# Fitting a minibinder to a metal-sensitive transcriptional regulator

The surface covered by this binder consisted of two target helices, the loop joining them and a short C-terminal tail. Leucine, valine, isoleucine and methionine side chains formed a hydrophobic patch there, bordered by arginines and acidic residues. The target was a metal-sensitive transcriptional regulator from a Chloroflexota bacterium, and the binder was a helical protein of 90 residues.

Target sequence: MQVNVGTMLTAEARQDLLARLRRIEGQARGIQRMIEEERDCREVLNQLASVRVATQNVSRELVRGYLQGCLNRPDCVSDDMALNDLVDFIMRA

Starting binder: SETPKERRDRINDIKVLKELRQFAIDVAQGKGTDKENKARLKKILKKLSPKTLRAVRQWAVGLDNPDSLVEAMQDLAKFADERTAELKAM

Backbone model:
């Protein structure tokens, strides 16, 4: 009954998500240095905006991975919860 | 080669894909609230045969971060037209 989270993502998709998060971690460390160096406030805000966008992209790729996993499961195509996820993904573009 | 059920599904899907195309146009024009539009889309998708619903899901998985809802709806309308043409050619 319970969906196994480990089987929803391919190994390739999981590695891509982890790589994206490592890049976000590096961006965050860069922002720490900018604050320590007393860089211009506008520069710091721009970098924070970049992190926000990168995080949103991780979320979208995670949902895409779930939708793709559903394609590999015959019982998922007409499932009501899977339909909600599909609708949300299409409409949140 | 096509069973009677497959023919009924194909004919029904062509009809429902017309609804999907019109939905995409309406949303691209700014019609409806987000909640209304999500409910309408779900109702349309529930009327599709499993084969065509799978095609919608494959299309959705292939969406490459459209810049706006309007762009996504224009691509959805294109998909509906392409799937309709594919079904009519069978």
């Amino acid at each position: 009954m319970q969906v196994n989270v480990g089987t929803m993502l391919t190994a390739e998709a999981r590695q891509d998500l982890l790589a994206r998060l490592r890049r976000i971690e590096g961006q965050a460390r860069g922002i720490q240095r900018m604050i320590e160096e007393e860089r211009d406030c506008r520069e710091v805000l721009n970098q924070l905006a970049s992190v926000r966008v990168a995080t949103q992209n991780v979320s979208r790729e995670l949902v895409r991975g779930y939708l793709q996993g559903c394609l590999n499961r015959p019982d998922c195509v007409s499932d009501d919860m899977a339909l909600n996820d599909l609708v949300d993904f299409i409409m949140r573009a | 080669s096509e069973t009677p059920k497959e023919r009924r599904d194909r004919i029904n899907d062509i009809k429902v894909l017309k609804e999907l195309r019109q939905f995409a146009i309406d949303v691209a024009q700014g019609k409806g609230t987000d909640k209304e539009n999500k409910a309408r889309l779900k109702k349309i998708l529930k009327k599709l045969s499993p084969k065509t619903l799978r095609a919608v899901r494959q299309w959705a998985v292939g969406l490459d971060n459209p810049d706006s809802l309007v762009e996504a709806m224009q691509d959805l309308a294109k998909f509906a037209d392409e799937r309709t043409a594919e079904l009519k050619a069978m």

All structures and binding effects described here were predicted by computation, and none was measured in a laboratory. Each candidate made one binder mutation in the best design so far and was compared with that design. Only mutations described as kept were carried forward.

## Binder helix 2 and the target's C-terminal helix

K46R replaced a helix 2 lysine that rested against target Leu83. Computed binding stayed about level. The arginine retained that contact and added a salt bridge to target Asp80, which may have earned little because pairing charges costs them some of their interactions with water.

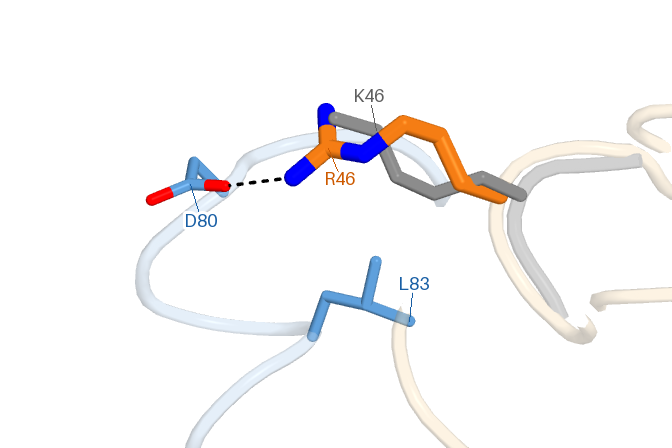
K46R beside target Asp80 and Leu83, with the old side chain gray, the new one orange and target residues blue. Each close-up shows one of several predicted models, with close polar atoms joined by dashes; the text goes by what most predictions agree on, which may be fewer bonds.

L41R changed a leucine on the same helix that nestled among target Val87, Ile90 and Met91. The predicted effect was strongly negative. No reliable bound arrangement emerged, so the new contacts were unknown, but a charged group probably could not be accommodated among those hydrophobic side chains.

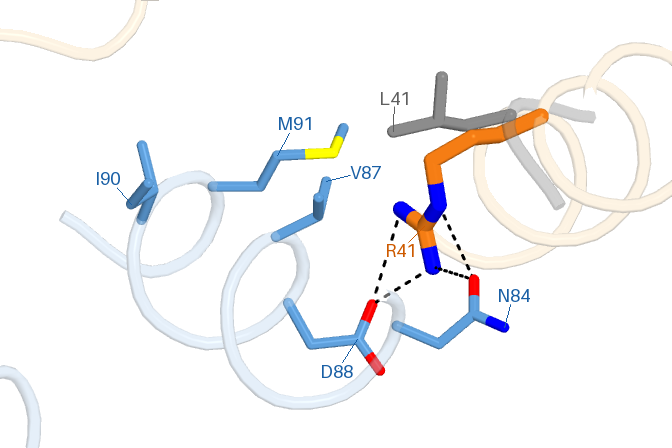
L41R with target Asn84, Val87, Asp88, Ile90 and Met91.

## The binder loop and the surrounding helices

In the loop between binder helices 3 and 4, L63F altered a residue whose backbone hydrogen-bonded to target Arg64. Predicted binding hardly moved. The bond persisted, as expected for one made by the main chain, and binder Asn65 gained packing against target Arg60.

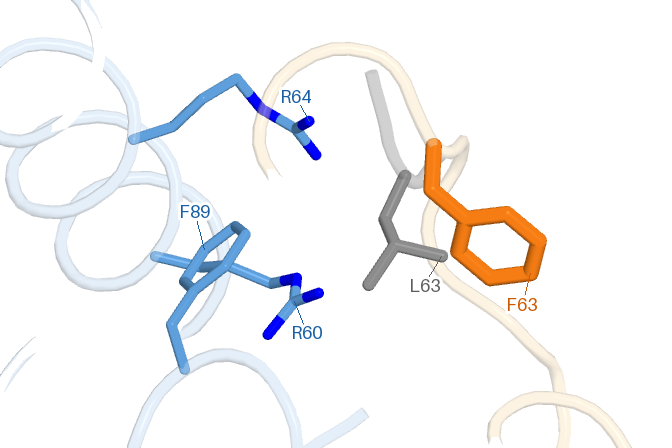
L63F near target Arg60, Arg64 and Phe89.

Further along that loop, P66A removed a proline that lay against target Ala93. Computed binding went up, and the mutation was kept. Alanine made no lasting target contact, but binder Asp64 gained a backbone hydrogen bond to target Arg92, and binder Asn65 and Lys42 settled against target Arg60 and Val87, respectively. Binder Arg57 lost its hydrogen bond to the backbone of target Val77. A small, less constrained residue may have let the loop seat more comfortably.

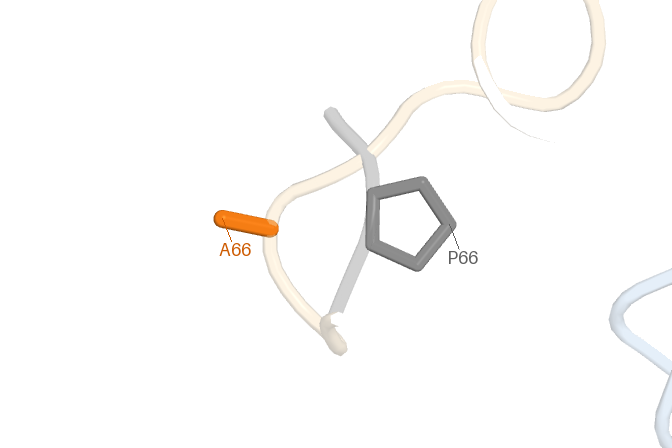
P66A, with the old binder laid onto the new pose and no target residue close enough to draw.

On helix 1, F23I exchanged a phenylalanine that touched target Met91. The predicted effect was neutral. Isoleucine made no steady contact, while binder Val27 now met that methionine and perhaps compensated.

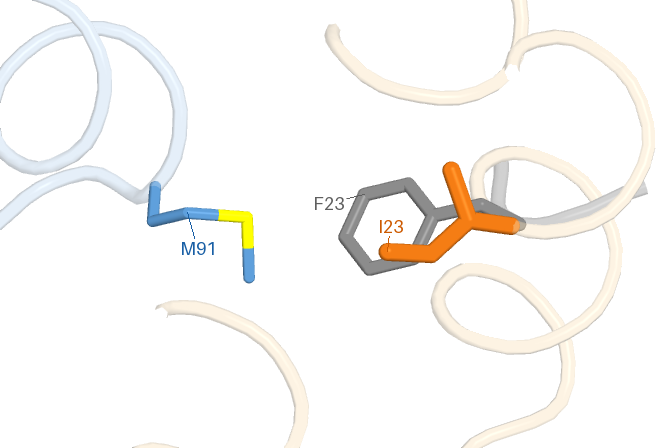
F23I and target Met91.

R54G removed a helix 3 side chain that lay against target Leu71 and hydrogen-bonded to its backbone. This left computed binding essentially unchanged. Glycine only grazed the leucine, suggesting that the arginine's contacts had been dispensable.

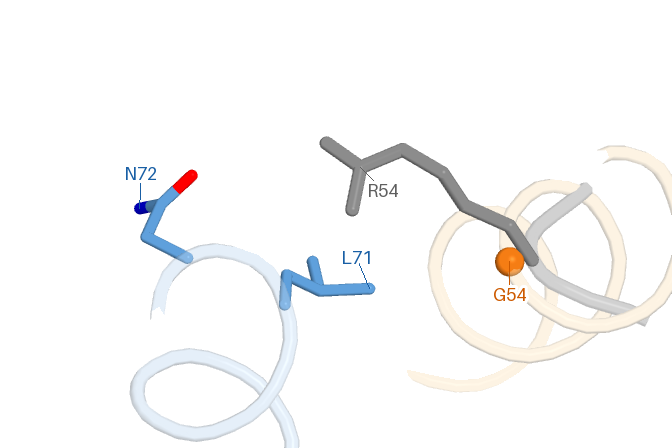
R54G beside target Leu71 and Asn72.

Back in the loop, A66I replaced the alanine, which had no persistent target partner. Computed binding went down sharply, and the complex could not be modelled with confidence. Together with the earlier proline, this suggested that the position favored a small residue, with bulky, beta-branched isoleucine perhaps crowding or distorting the loop.

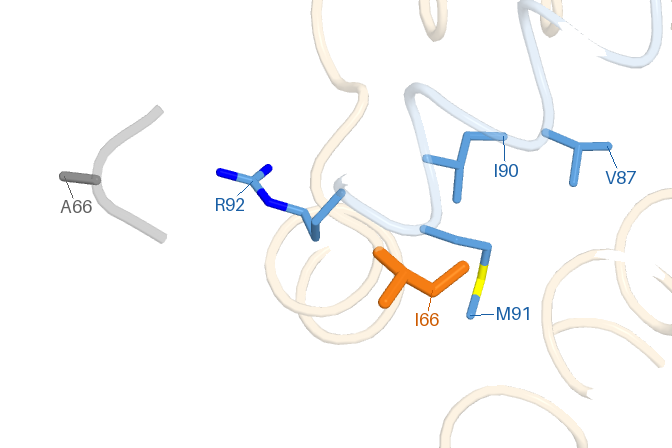
A66I laid onto the earlier design's pose, with target Val87, Ile90, Met91 and Arg92.

F23W enlarged the helix 1 ring that leaned on target Met91. No appreciable change in binding was predicted. Tryptophan reached both Ile90 and Met91 of the target, binder Asn37 also met Met91, and binder Arg57 regained its bond to target Val77. However, binder Leu41, Lys42 and Ala60 lost packing against target Met91, Val87 and Ile90, respectively, so gains and losses may have cancelled.

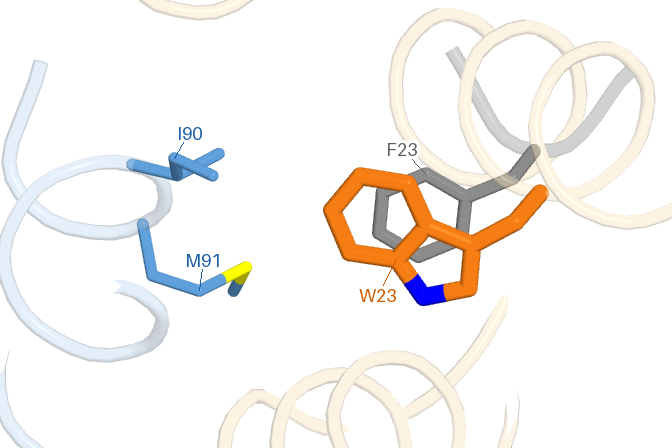
F23W with target Ile90 and Met91.

L53I reshaped a helix 3 leucine that brushed target Leu83 and Leu86. Computed binding held steady. Isoleucine retained only the faint contact with Leu83, and neither isomer seemed engaged enough for branching to matter.

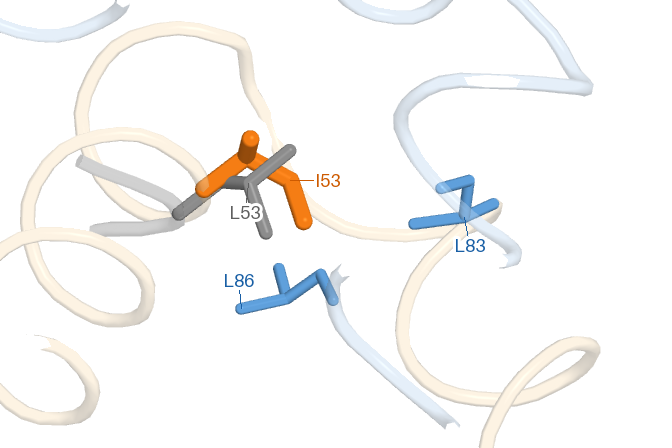
L53I near target Leu83 and Leu86.

## Around the target's C-terminal tail

K38R substituted a helix 2 lysine that lay across target Val87 and Met91 and formed a salt bridge with target Asp88. The predicted effect was negligible. Arginine preserved all of these, consistent with both residues offering a hydrocarbon stem and a positive tip. Elsewhere, binder Asp64 and Asp67 lost backbone hydrogen bonds to target Arg92, and binder Met73 lost contact with target Met91.

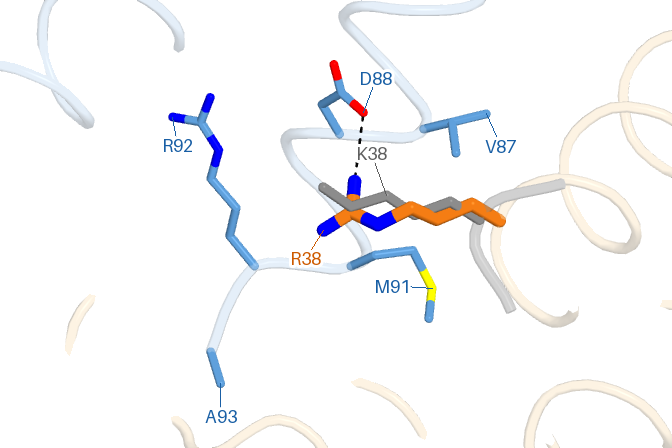
K38R with target Val87, Asp88, Met91, Arg92 and Ala93.

D67E lengthened a loop aspartate whose backbone hydrogen-bonded to target Arg92. Binding was predicted to stay much the same. Glutamate preserved both the charge and the bond, so the target probably encountered little difference.

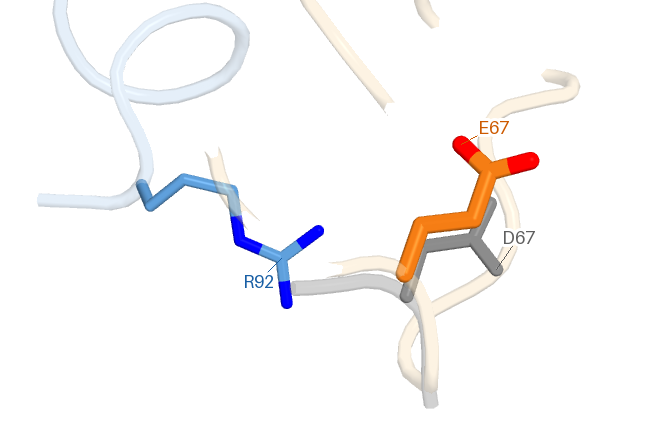
D67E beside target Arg92.

L63M changed the loop leucine, which by then touched target Phe89 as well as bonding through its backbone to target Arg64. Computed binding showed no real shift. Methionine held both contacts and also reached target Ile90, though ordering its flexible chain may have offset the added packing.

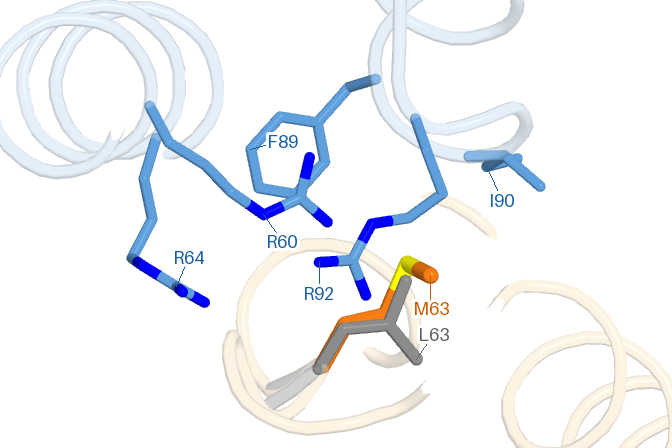
L63M among target Arg60, Arg64, Phe89, Ile90 and Arg92.

D67Y put an aromatic ring in place of the aspartate whose main chain bonded to target Arg92. The candidate was about even with the best design so far in predicted binding. Tyrosine only skimmed target Ala93, and the bonds from binder positions 64 and 67 to Arg92 disappeared. As with K38R, those bonds appeared to matter little.

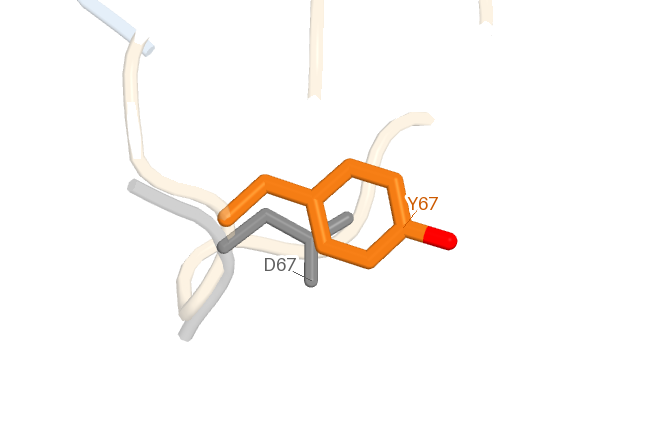
D67Y, with no target residue near enough to draw.

On helix 4, A72Y replaced an alanine that had no stable contact with the target. The mutation was predicted to improve binding and was kept. Tyrosine hydrogen-bonded to target Arg60 and lay against target Arg92, while binder Asp64 lost its bond to Arg92 and binder Met73 left target Met91. The likely advantage was reach combined with suitable chemistry, since a tyrosine ring can support one arginine while its hydroxyl engages another.

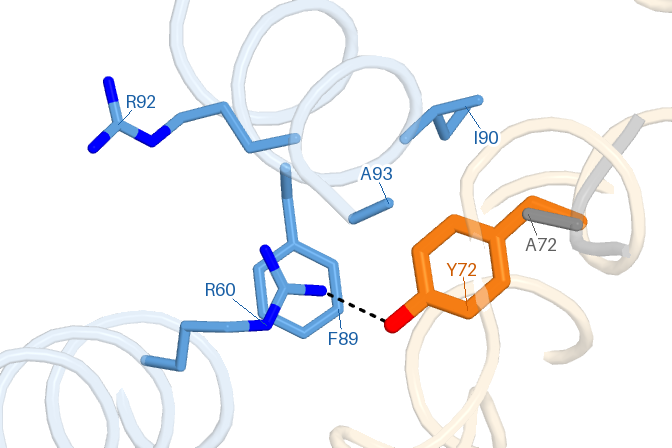
A72Y with target Arg60, Phe89, Ile90, Arg92 and Ala93.

## The hydrophobic face of the target's helices

R57I exchanged a helix 3 arginine that rested on target Leu71 and Leu86. The predicted effect was positive, and this mutation was kept too. Isoleucine contacted both leucines and added target Leu67, while binder Arg54 gained a hydrogen bond to the backbone of target Arg73. A compact hydrophobic residue probably suited this leucine cluster better than a long, charged one.

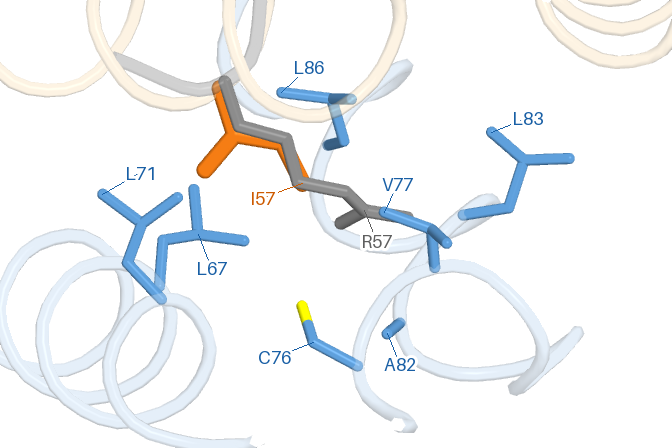
R57I among target Leu67, Leu71, Val77, Leu83 and Leu86.

One helical turn away, A60W replaced an alanine in light contact with target Arg64, Leu86, Phe89 and Ile90. It was predicted to impair binding severely. Tryptophan nevertheless contacted target Val63, Arg64, Leu67, Phe89 and Ile90 and hydrogen-bonded to the Phe89 backbone, and binder Tyr72 gained contacts with Ile90. Meanwhile, binder Trp59 and Leu63 lost packing against target Ile90 and Phe89, and binder Asn65 lost a hydrogen bond to target Glu61. The large ring may have wedged into a tight space and disturbed its neighbors' fit.

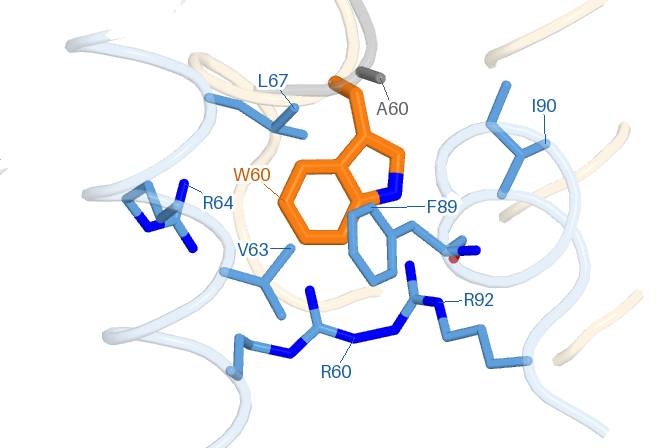
A60W with target Val63, Arg64, Leu67, Phe89 and Ile90.

F23A removed the helix 1 ring that sat against target Met91. Computed binding remained comparable. Alanine had no steady partner, but binder Val27 and Asn37 both met the methionine. Binder Arg54 also gained contact with target Val77, and binder Lys42 lost target Val87. With isoleucine, tryptophan and alanine all tolerated, the phenylalanine appeared unnecessary.

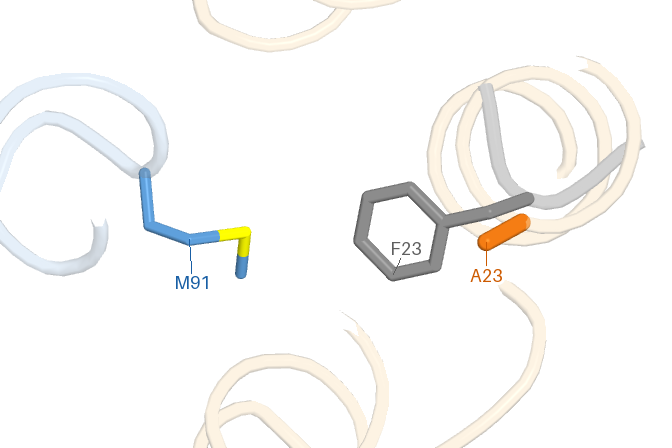
F23A and target Met91.

At the start of helix 3, P50I changed a proline that just reached target Val77. The prediction showed little effect on binding. Isoleucine packed more fully against the valine, and the contacts did not explain why that brought no benefit.

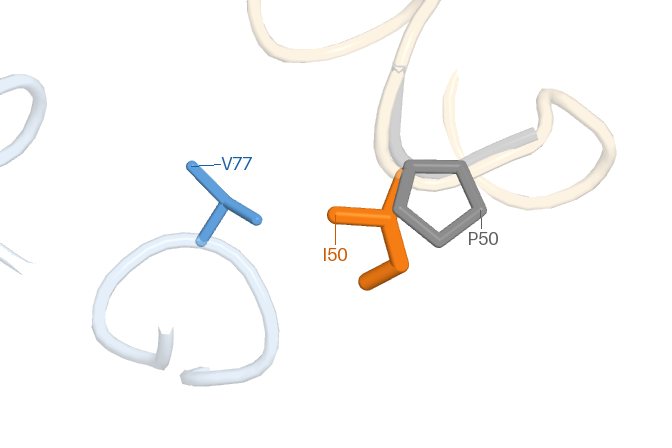
P50I beside target Val77.

## What this target wants from a binder

The best design overall carried P66A, A72Y and R57I. Its computed binding was far better than that of the starting binder, and its interface was predicted with confidence.

Final binder: SETPKERRDRINDIKVLKELRQFAIDVAQGKGTDKENKARLKKILKKLSPKTLRAVIQWAVGLDNADSLVEYMQDLAKFADERTAELKAM

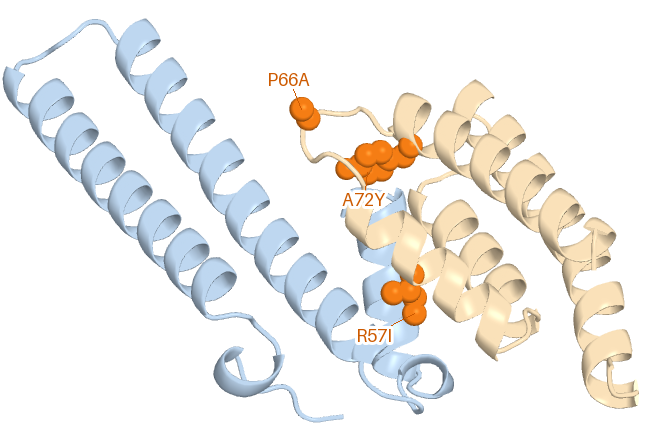
The final complex, with the target pale blue, the binder pale orange and side chains that differ from the start as orange spheres.

The predictions favored hydrophobic side chains over the target's hydrophobic patch, with binder Leu41 against target Val87, Ile90 and Met91, and binder Ile57 against target Leu67, Leu71 and Leu86. Binder Leu45, Trp59, Val61 and Leu69 extended that packing, although they were never varied. At the rim, the predictions favored tyrosine at binder position 72, engaging target Arg60 and Arg92. Binder Lys38 and Lys42 paired with target Asp88 and Asp80, and arginine served equally well at 38.

Small residues mattered as well, with alanine preferred among those tried at binder positions 60 and 66. The changes to avoid, by these predictions, were a charge at 41, a large ring at 60 and branched bulk at 66. Binder positions 23, 46, 50, 53, 54, 63 and 67 tolerated the mutations tried without a clear gain, so an added contact alone was a poor guide to better computed binding.